# Shaping a nanobody against a DUF559 protein

The target was a DUF559 domain-containing protein from Sphingomonadales, possibly one domain of a longer chain. Its site combined a strand with neighbouring helices, where nonpolar side chains lay among charged ones.

Target sequence: MTLPEVLLWQLLKSRPTGLKFRKQHPIGDLVADFYCDATKTVIEVDGVVHDLGTQPESDLKRDTVLRARGYRVVRIPAVEVLRDPTAMVEAILAACHSAPPPSALRAATSPGGGGS

Starting nanobody: QVQLVESGGGLVQAGGSLRLSCAVSGRTEYIYATGWFRQAPGKEREFVATISWRDGSTLYADSVKGRFTISRDTAKNMVFLQMNSLKIEDTALYYCAVNLIYLEGLPPSPALYTYWGQGTQVTVSS

Predicted structure:
């Protein structure tokens, strides 16, 4: 894990607000930096991007794959974790608690939706 | 670092209109949304409106829906709050703030906003 990820984990492992987080969580052929199962939320820590980088398009593709698999994505800048990891944990918790219903609610009019 | 400068506050009669501006500068590549918040004396800071930098979608507090409009000038990194039909209870110090944490949907929570302006005073008189 990178330094920003280590700082976040030290705070997340204590189950803040009762939420359990997992680190380095596999989802298919992707590995999420952190994951909260109760809210189906993936947390990704973004590294420093060069001023002229094209990383936003790569992030959009990854986020689309995760959302298609029913996950919620929260993405935070590594530099802001280094600046104030406690504030970033508060932001992660706010994101987890303010989540809209899962996309299955939007699509789940079928009788079998409750089985998986 | 991101810097935010609000302007356009002032004294206005109830029923009147006012337009707030927020100039956003600095390292803007991580910004997902810009929001307006307000704080009246003795009260906690409350959400007013937010706009996505990605798709232009908006979210409003129930207390301002139909009266306030948030908009963005993408070329100039300016965000505006058009306030119509102002009420005495709209009196507050108005802040703009930026969300650097990506989340699908628009966040009303101040905890998701990382950098804040100094605020501009709006005073609505009877």
């Amino acid at each position: 894990m990178t330094l920003p990820e280590v700082l976040l984990w030290q705070l997340l492992k204590s189950r803040p607000t009762g939420l359990k987080f997992r680190k380095q969580h596999p989802i298919g052929d992707l590995v999420a930096d952190f994951y909260c199962d109760a809210t189906k939320t993936v947390i990704e820590v973004d590294g420093v991007v060069h001023d002229l980088g094209t990383q936003p398009e790569s992030d959009l593709k990854r986020d689309t794959v995760l959302r298609a698999r029913g996950y919620r994505v929260v993405r935070i800048p590594a530099v802001e974790v280094l600046r104030d990891p406690t504030a970033m944990v508060e932001a992660i918790l706010a994101a987890c608690h303010s989540a809209p219903p899962p996309s299955a609610l939007r699509a789940a009019t079928s009788p079998g939706g409750g089985g998986s | 670092q991101v810097q935010l400068v609000e302007s356009g506050g002032g004294l206005v009669q109830a029923g009147g209109s006012l337009r707030l501006s927020c100039a956003v500068s600095g390292r803007t590549e991580y910004i997902y949304a810009t929001g307006w918040f307000r704080q009246a004396p003795g009260k906690e800071r409350e959400f007013v409106a937010t706009i996505s930098w990605r798709d232009g979608s908006t979210l409003y507090a129930d207390s301002v829906k139909g009266r306030f409009t948030i908009s963005r000038d993408t070329a100039k990194n300016m965000v505006f709050l058009q306030m119509n039909s102002l009420k005495i209870e709209d009196t507050a110090l108005y802040y703009c703030a930026v969300n650097l944490i990506y989340l699908e949907g628009l966040p009303p929570s101040p905890a998701l906003y990382t950098y804040w302006g100094q605020g501009t005073q709006v005073t609505v008189s009877s």

All structures and changes in binding were computed, not measured.

The binder initially relied mostly on its third complementarity-determining loop, CDR3. Its Y102 formed a backbone hydrogen bond with target R75, while its I101 lay against target I76, M88 and A91. From CDR1, Y30 reached target P77. Each candidate carried edits to the running best nanobody, which was replaced only when predicted binding improved.

## CDR1 and the CDR3 strand contact

The first candidate combined Y30L and Y102E. Besides touching target P77 and R75, these tyrosines had hydrogen-bonded to the target's G47 backbone and R67, respectively. Predicted binding was essentially unchanged. In a shifted pose, L30 met target V79, and E102 kept the backbone bond and formed a salt bridge with target R75. Repulsion from nearby target D63 may have offset that gain.

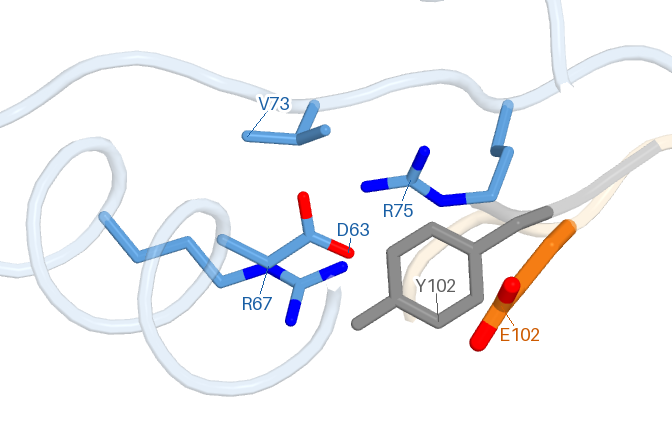
Y102E is shown with target D63, R67, V73 and R75 (old side chain gray, new orange, target blue). Throughout, dashed lines are the polar contacts of just the one model drawn; some don't hold up in repeat predictions, and the text doesn't count them.

Next came E29D, at a residue without a steady partner, and L100V, at a leucine resting on target E80. Predicted binding improved, and this became the running best. V100 reached both target P77 and E80, while D29 only grazed target residues 49–52. Binder Y30 also gained contacts with target V79 and E80, including a hydrogen bond to the latter. The shorter valine may have seated the loops better, although neither edit was tested alone.

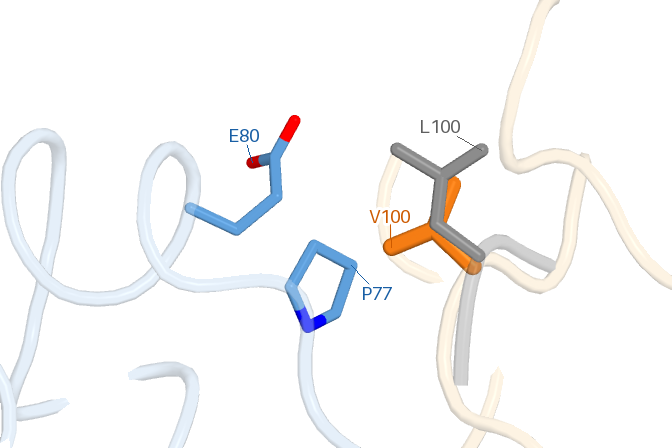
L100V is shown beside target P77 and E80.

T58I changed a CDR2 residue with no lasting contact, and E104L replaced a glutamate that touched target P101 and formed a salt bridge with target R67. The candidate was predicted to bind more weakly. The pose moved, and L104 still lay against R67 but could not pair with its charge, a plausible cause of the loss.

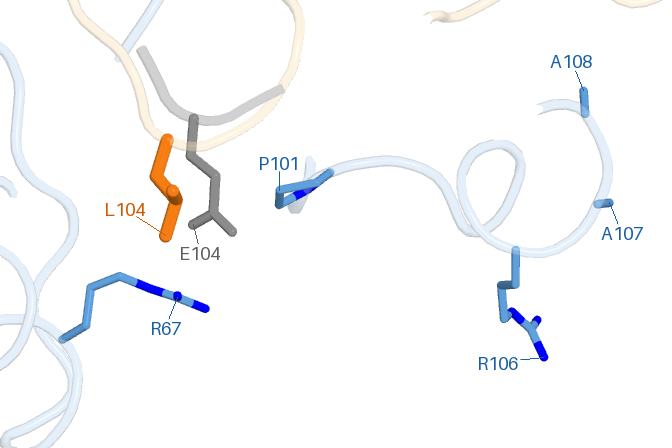
E104L appears with target R67, P101 and R106.

Y30L returned alongside Y102Q and L112V. On the target, the first tyrosine had touched P77, V79 and E80, the second R67 and R75, and the leucine A91, A94 and A95. Together the edits were expected to enhance affinity, and all were carried forward. In the shifted pose, L30 retained target P77 and E80, Q102 kept the backbone bond to target R75, and V112 touched target A94. Binder L103 moved from target A95 to V74. The smaller side chains perhaps let CDR3 settle better along the strand.

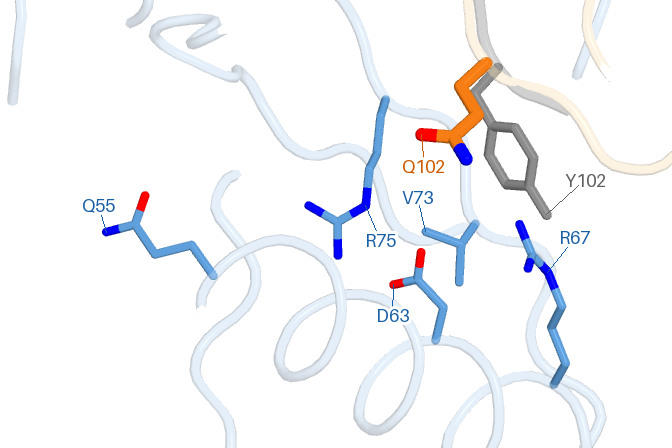
Y102Q is drawn with target D63, R67, V73 and R75.

I101W and L103M altered the residues flanking that backbone bond. I101 had nestled among target I76, M88 and A91, and L103 against target V74. Predicted binding was greatly reduced, and no reliable pose emerged. Tryptophan may have been too bulky for this nonpolar patch, though the methionine could also have contributed.

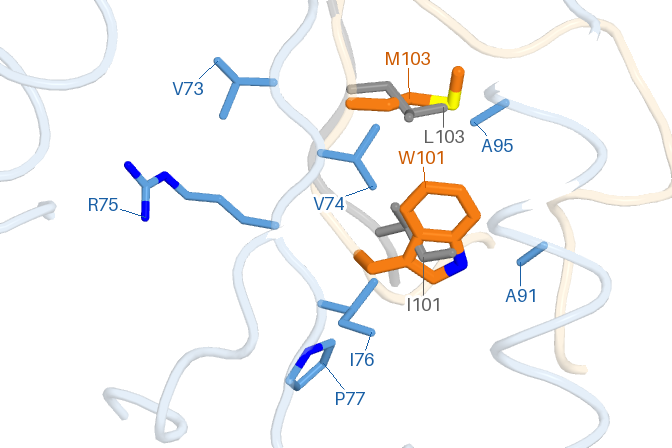
I101W and L103M are shown with target V74, I76, A91 and A95.

## The flanks of the site

V100T changed the valine on target P77 and E80, while A111K changed an alanine that skimmed target E90, A91 and A94. Predicted binding stayed about level, so neither was kept. Threonine, shaped like valine but polar, traded the P77 contact for a hydrogen bond to E80, perhaps an even exchange. K111 remained peripheral.

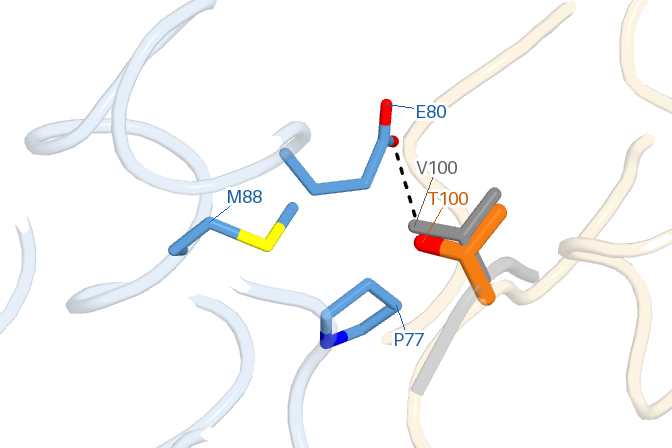
V100T appears with target P77, E80 and M88.

Another candidate joined L30I, E104Q and S109L. L30 had rested on target P77 and E80, whereas E104 only brushed target R67 and V73, and S109 target A94. Predicted binding was reduced. Although Q104 settled against R67 and L109 against A94, I30 lost P77. That loss, or removal of the negative charge near R67, may have outweighed the added packing.

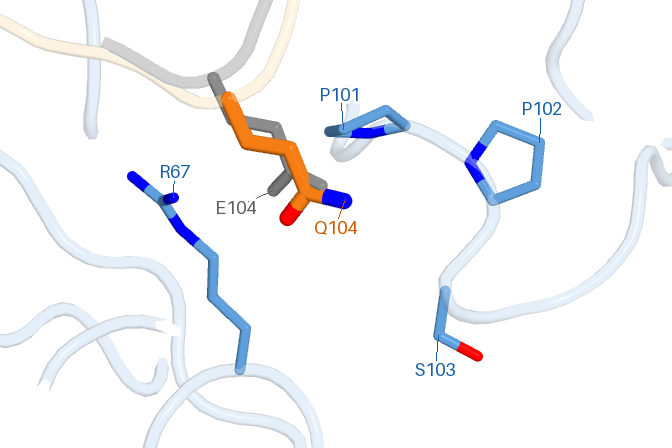
E104Q is shown with target R67, P101, P102 and S103.

L30G and V100L changed both residues covering target P77 and E80, and V112L changed the valine on target A94. This set was predicted to bind far more weakly. L112 regained target A91 and A95, but G30 made no steady contact and L100 held only E80. Uncovering the nonpolar ring of P77 probably mattered, and glycine may also have loosened CDR1.

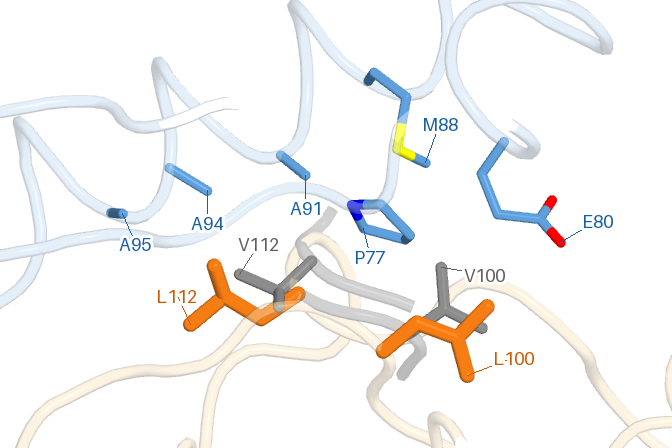
V112L and V100L are drawn with target P77, E80, A91, A94 and A95.

S109G removed a side chain at the fringe of target A94, and T114P replaced a threonine lying on target A87 and M88. Predicted binding fell sharply. G109 had no steady partner, and P114 retained only M88. These small contact losses hardly explained the drop, but glycine and proline both alter backbone preferences and may have disturbed CDR3.

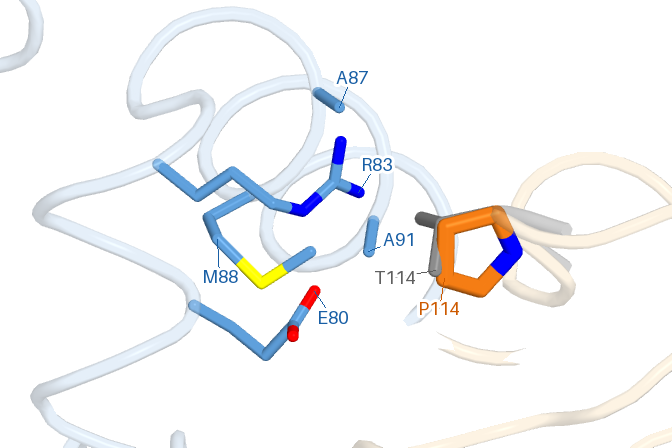
T114P appears with target R83, A87, M88 and A91.

V100L was then paired with E104S, changing the valine on target P77 and E80 and the glutamate near target R67 and V73. The pair was expected to reduce affinity. The pose shifted, both L100 and L30 of the binder lacked contact with P77, and S104 stayed marginal. Poorer packing and the missing charge were again both plausible causes.

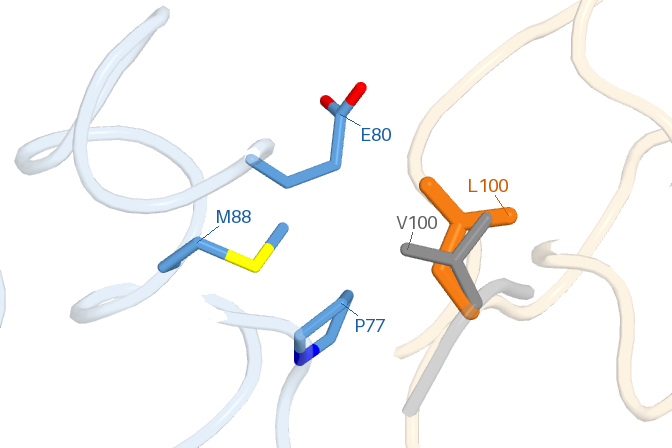
V100L is shown with target P77, E80 and M88.

N99S, at a residue with no stable target contact, accompanied E104D, which shortened that same loosely placed glutamate. Predicted binding was about the same, and the running best stood. D104 formed a salt bridge with target R67 and a hydrogen bond to the backbone of target V73. Keeping the charge may have sufficed, since the extra bonds brought no evident benefit.

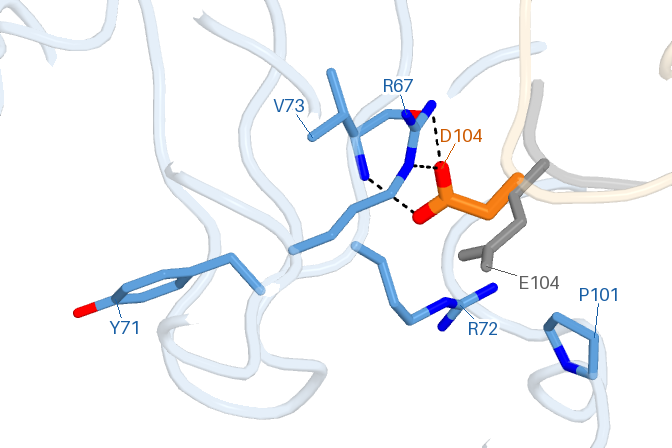
E104D is drawn with target R67, Y71, R72 and V73.

L30M and V100L placed longer side chains at the two positions facing target P77 and E80. Weaker binding was predicted. M30 touched target P77 and V79, L100 touched only E80, and binder Y115 lost its packing against target R83. Leucine at 100 had again missed P77, suggesting a poorer fit than valine.

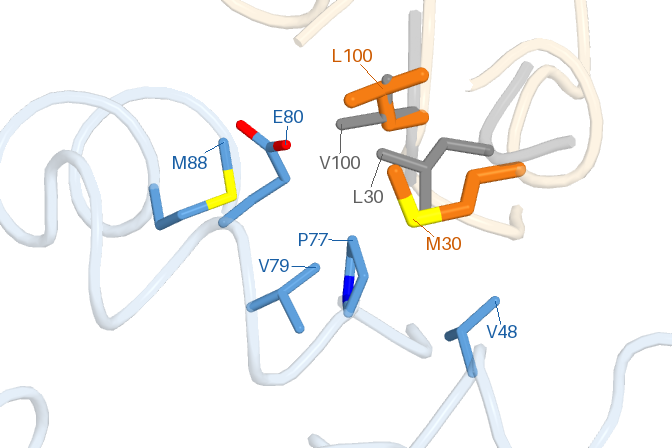
L30M and V100L appear with target P77, V79 and E80.

S109Y and V112D both lay by target A94, which the serine had grazed and the valine had pressed against. Predicted binding dropped steeply, leaving no dependable model of the complex. A charge against the alanine-rich helix, or crowding by tyrosine, could have been responsible.

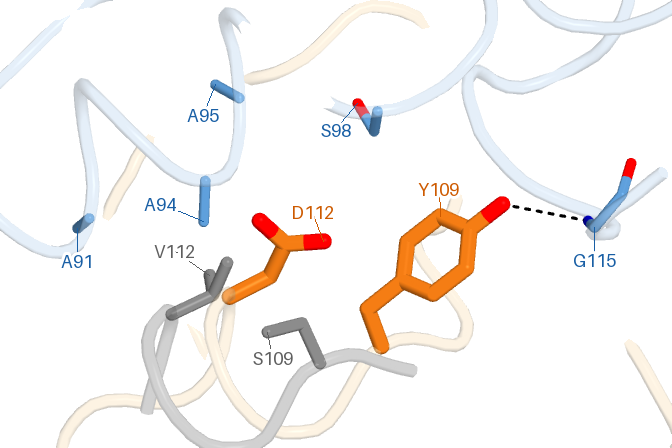
S109Y and V112D are shown with target A91, A94, A95 and S98.

## The nonpolar centre and its polar rim

D29V changed a residue that now lacked a steady partner, and I101P replaced the isoleucine among target I76, M88 and A91. The candidate was predicted to bind much more weakly and could not be placed with confidence. Proline may have distorted the backbone next to the bond with target R75.

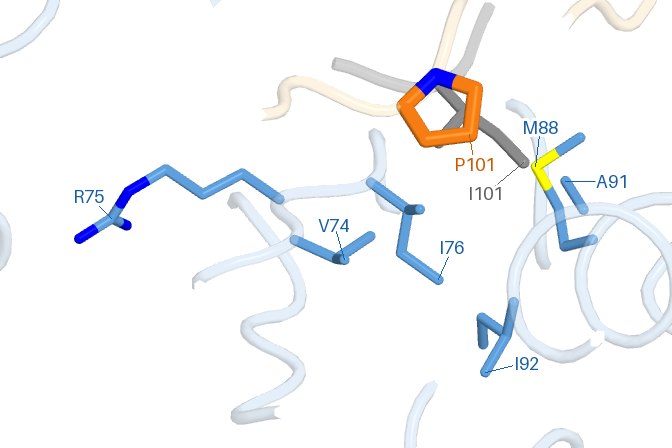
I101P is drawn with target V74, R75, I76, M88 and A91.

I101L changed the same isoleucine, together with A111K at the edge of target E90, A91 and A94. This candidate was predicted to bind more tightly and became the running best. L101 kept target I76, M88 and A91 and added V74, while K111 made only glancing contact. Because A111K had also appeared in a neutral candidate, leucine's fuller reach across the patch was the likelier cause.

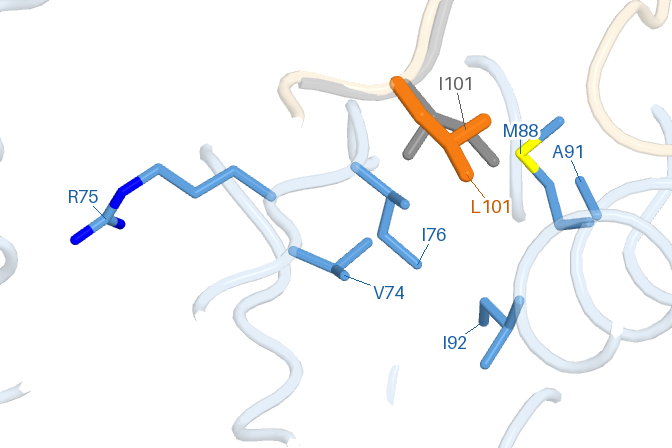
I101L appears with target V74, I76, M88, A91 and I92.

L101E put a charge at that newly packed position, and Y115R replaced a tyrosine hydrogen-bonded to target E80 and R83. Predicted binding was greatly reduced, with no trustworthy pose. Burying a carboxylate among nonpolar groups was probably costly, and the arginine may have been repelled by R83.

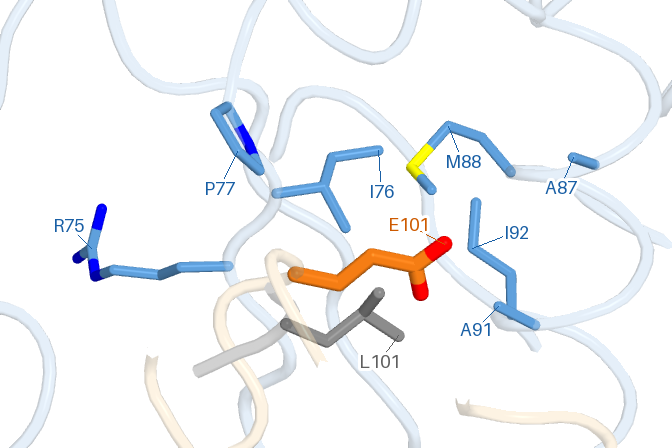
L101E is laid onto the earlier design's pose, with target I76, M88, A91 and I92.

Y32V altered a CDR1 residue without a steady contact, while L101A trimmed the leucine spanning target V74, I76, M88 and A91. The edits were expected to reduce affinity. A101 scarcely reached target R75 and I76, and in the shifted pose binder V112 and T114 lost target A94 and A87, respectively. Alanine was probably too small to anchor the loop.

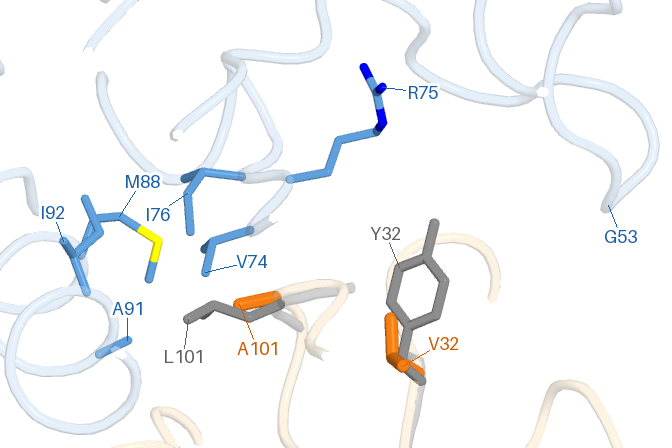
L101A and Y32V are shown with target G53, V74, I76, M88 and A91.

L30Y, L103Y and Y115T came together. L30 had covered target P77, V79 and E80, L103 had touched target V74, and Y115 had both packed against and bonded to target E80 and R83. Far weaker binding was predicted. The pose shifted, with Y30 adding a hydrogen bond to E80 and Y103 reaching target A95, but T115 kept only a bond to R83. Losing the aromatic ring at 115 was a plausible cause, though not an isolated one.

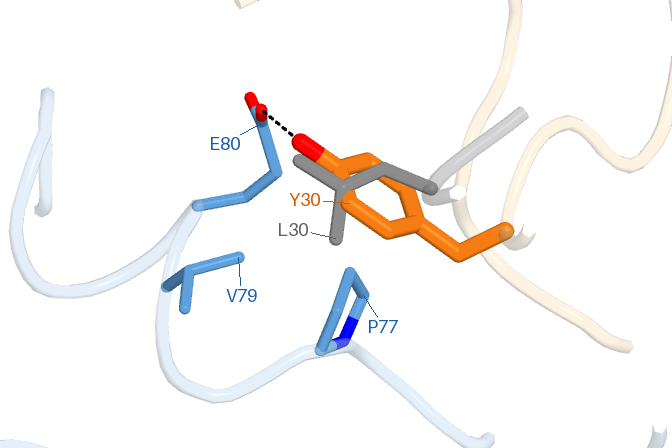
L30Y appears with target P77, V79 and E80.

## The whole interface

The best design carried E29D, Y30L, L100V, I101L, Y102Q, A111K and L112V. It had a confidently modelled interface and was predicted to bind far more tightly than the starting nanobody.

Final sequence: QVQLVESGGGLVQAGGSLRLSCAVSGRTDLIYATGWFRQAPGKEREFVATISWRDGSTLYADSVKGRFTISRDTAKNMVFLQMNSLKIEDTALYYCAVNVLQLEGLPPSPKVYTYWGQGTQVTVSS

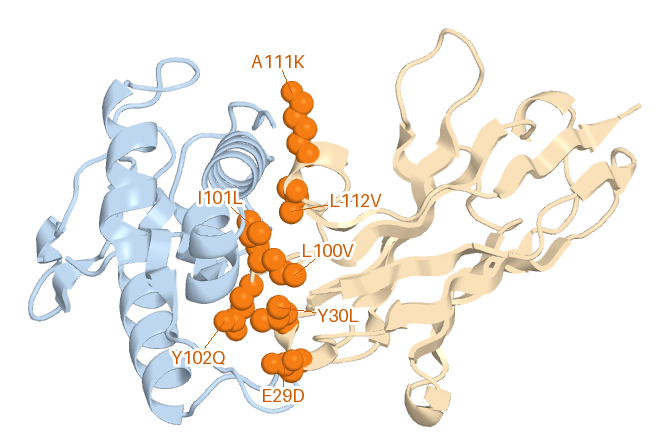
The final complex shows the target in pale blue and the binder in pale orange, with changed side chains as orange spheres.

The predictions favored a nonpolar anchor beside a backbone hydrogen bond. Leucine at binder 101 covered target V74, I76, M88 and A91, while position 102 held the backbone of target R75 without needing an aromatic ring. Around them, the favored binder used compact V100 and L30 over target P77, L103 on target V74, and V112 and T114 along the helix. At the rim, the predictions favored an acidic residue at 104 near target R67 and tyrosine at 115 against target E80 and R83.

Since edits always came in groups, the cautions remained inferences. The predictions disfavored a very large, tiny, charged or proline residue at binder 101, leucine at 100, loss of the charge at 104 or the ring at 115, an acid at 112, and glycine or proline introduced into the contacting loops.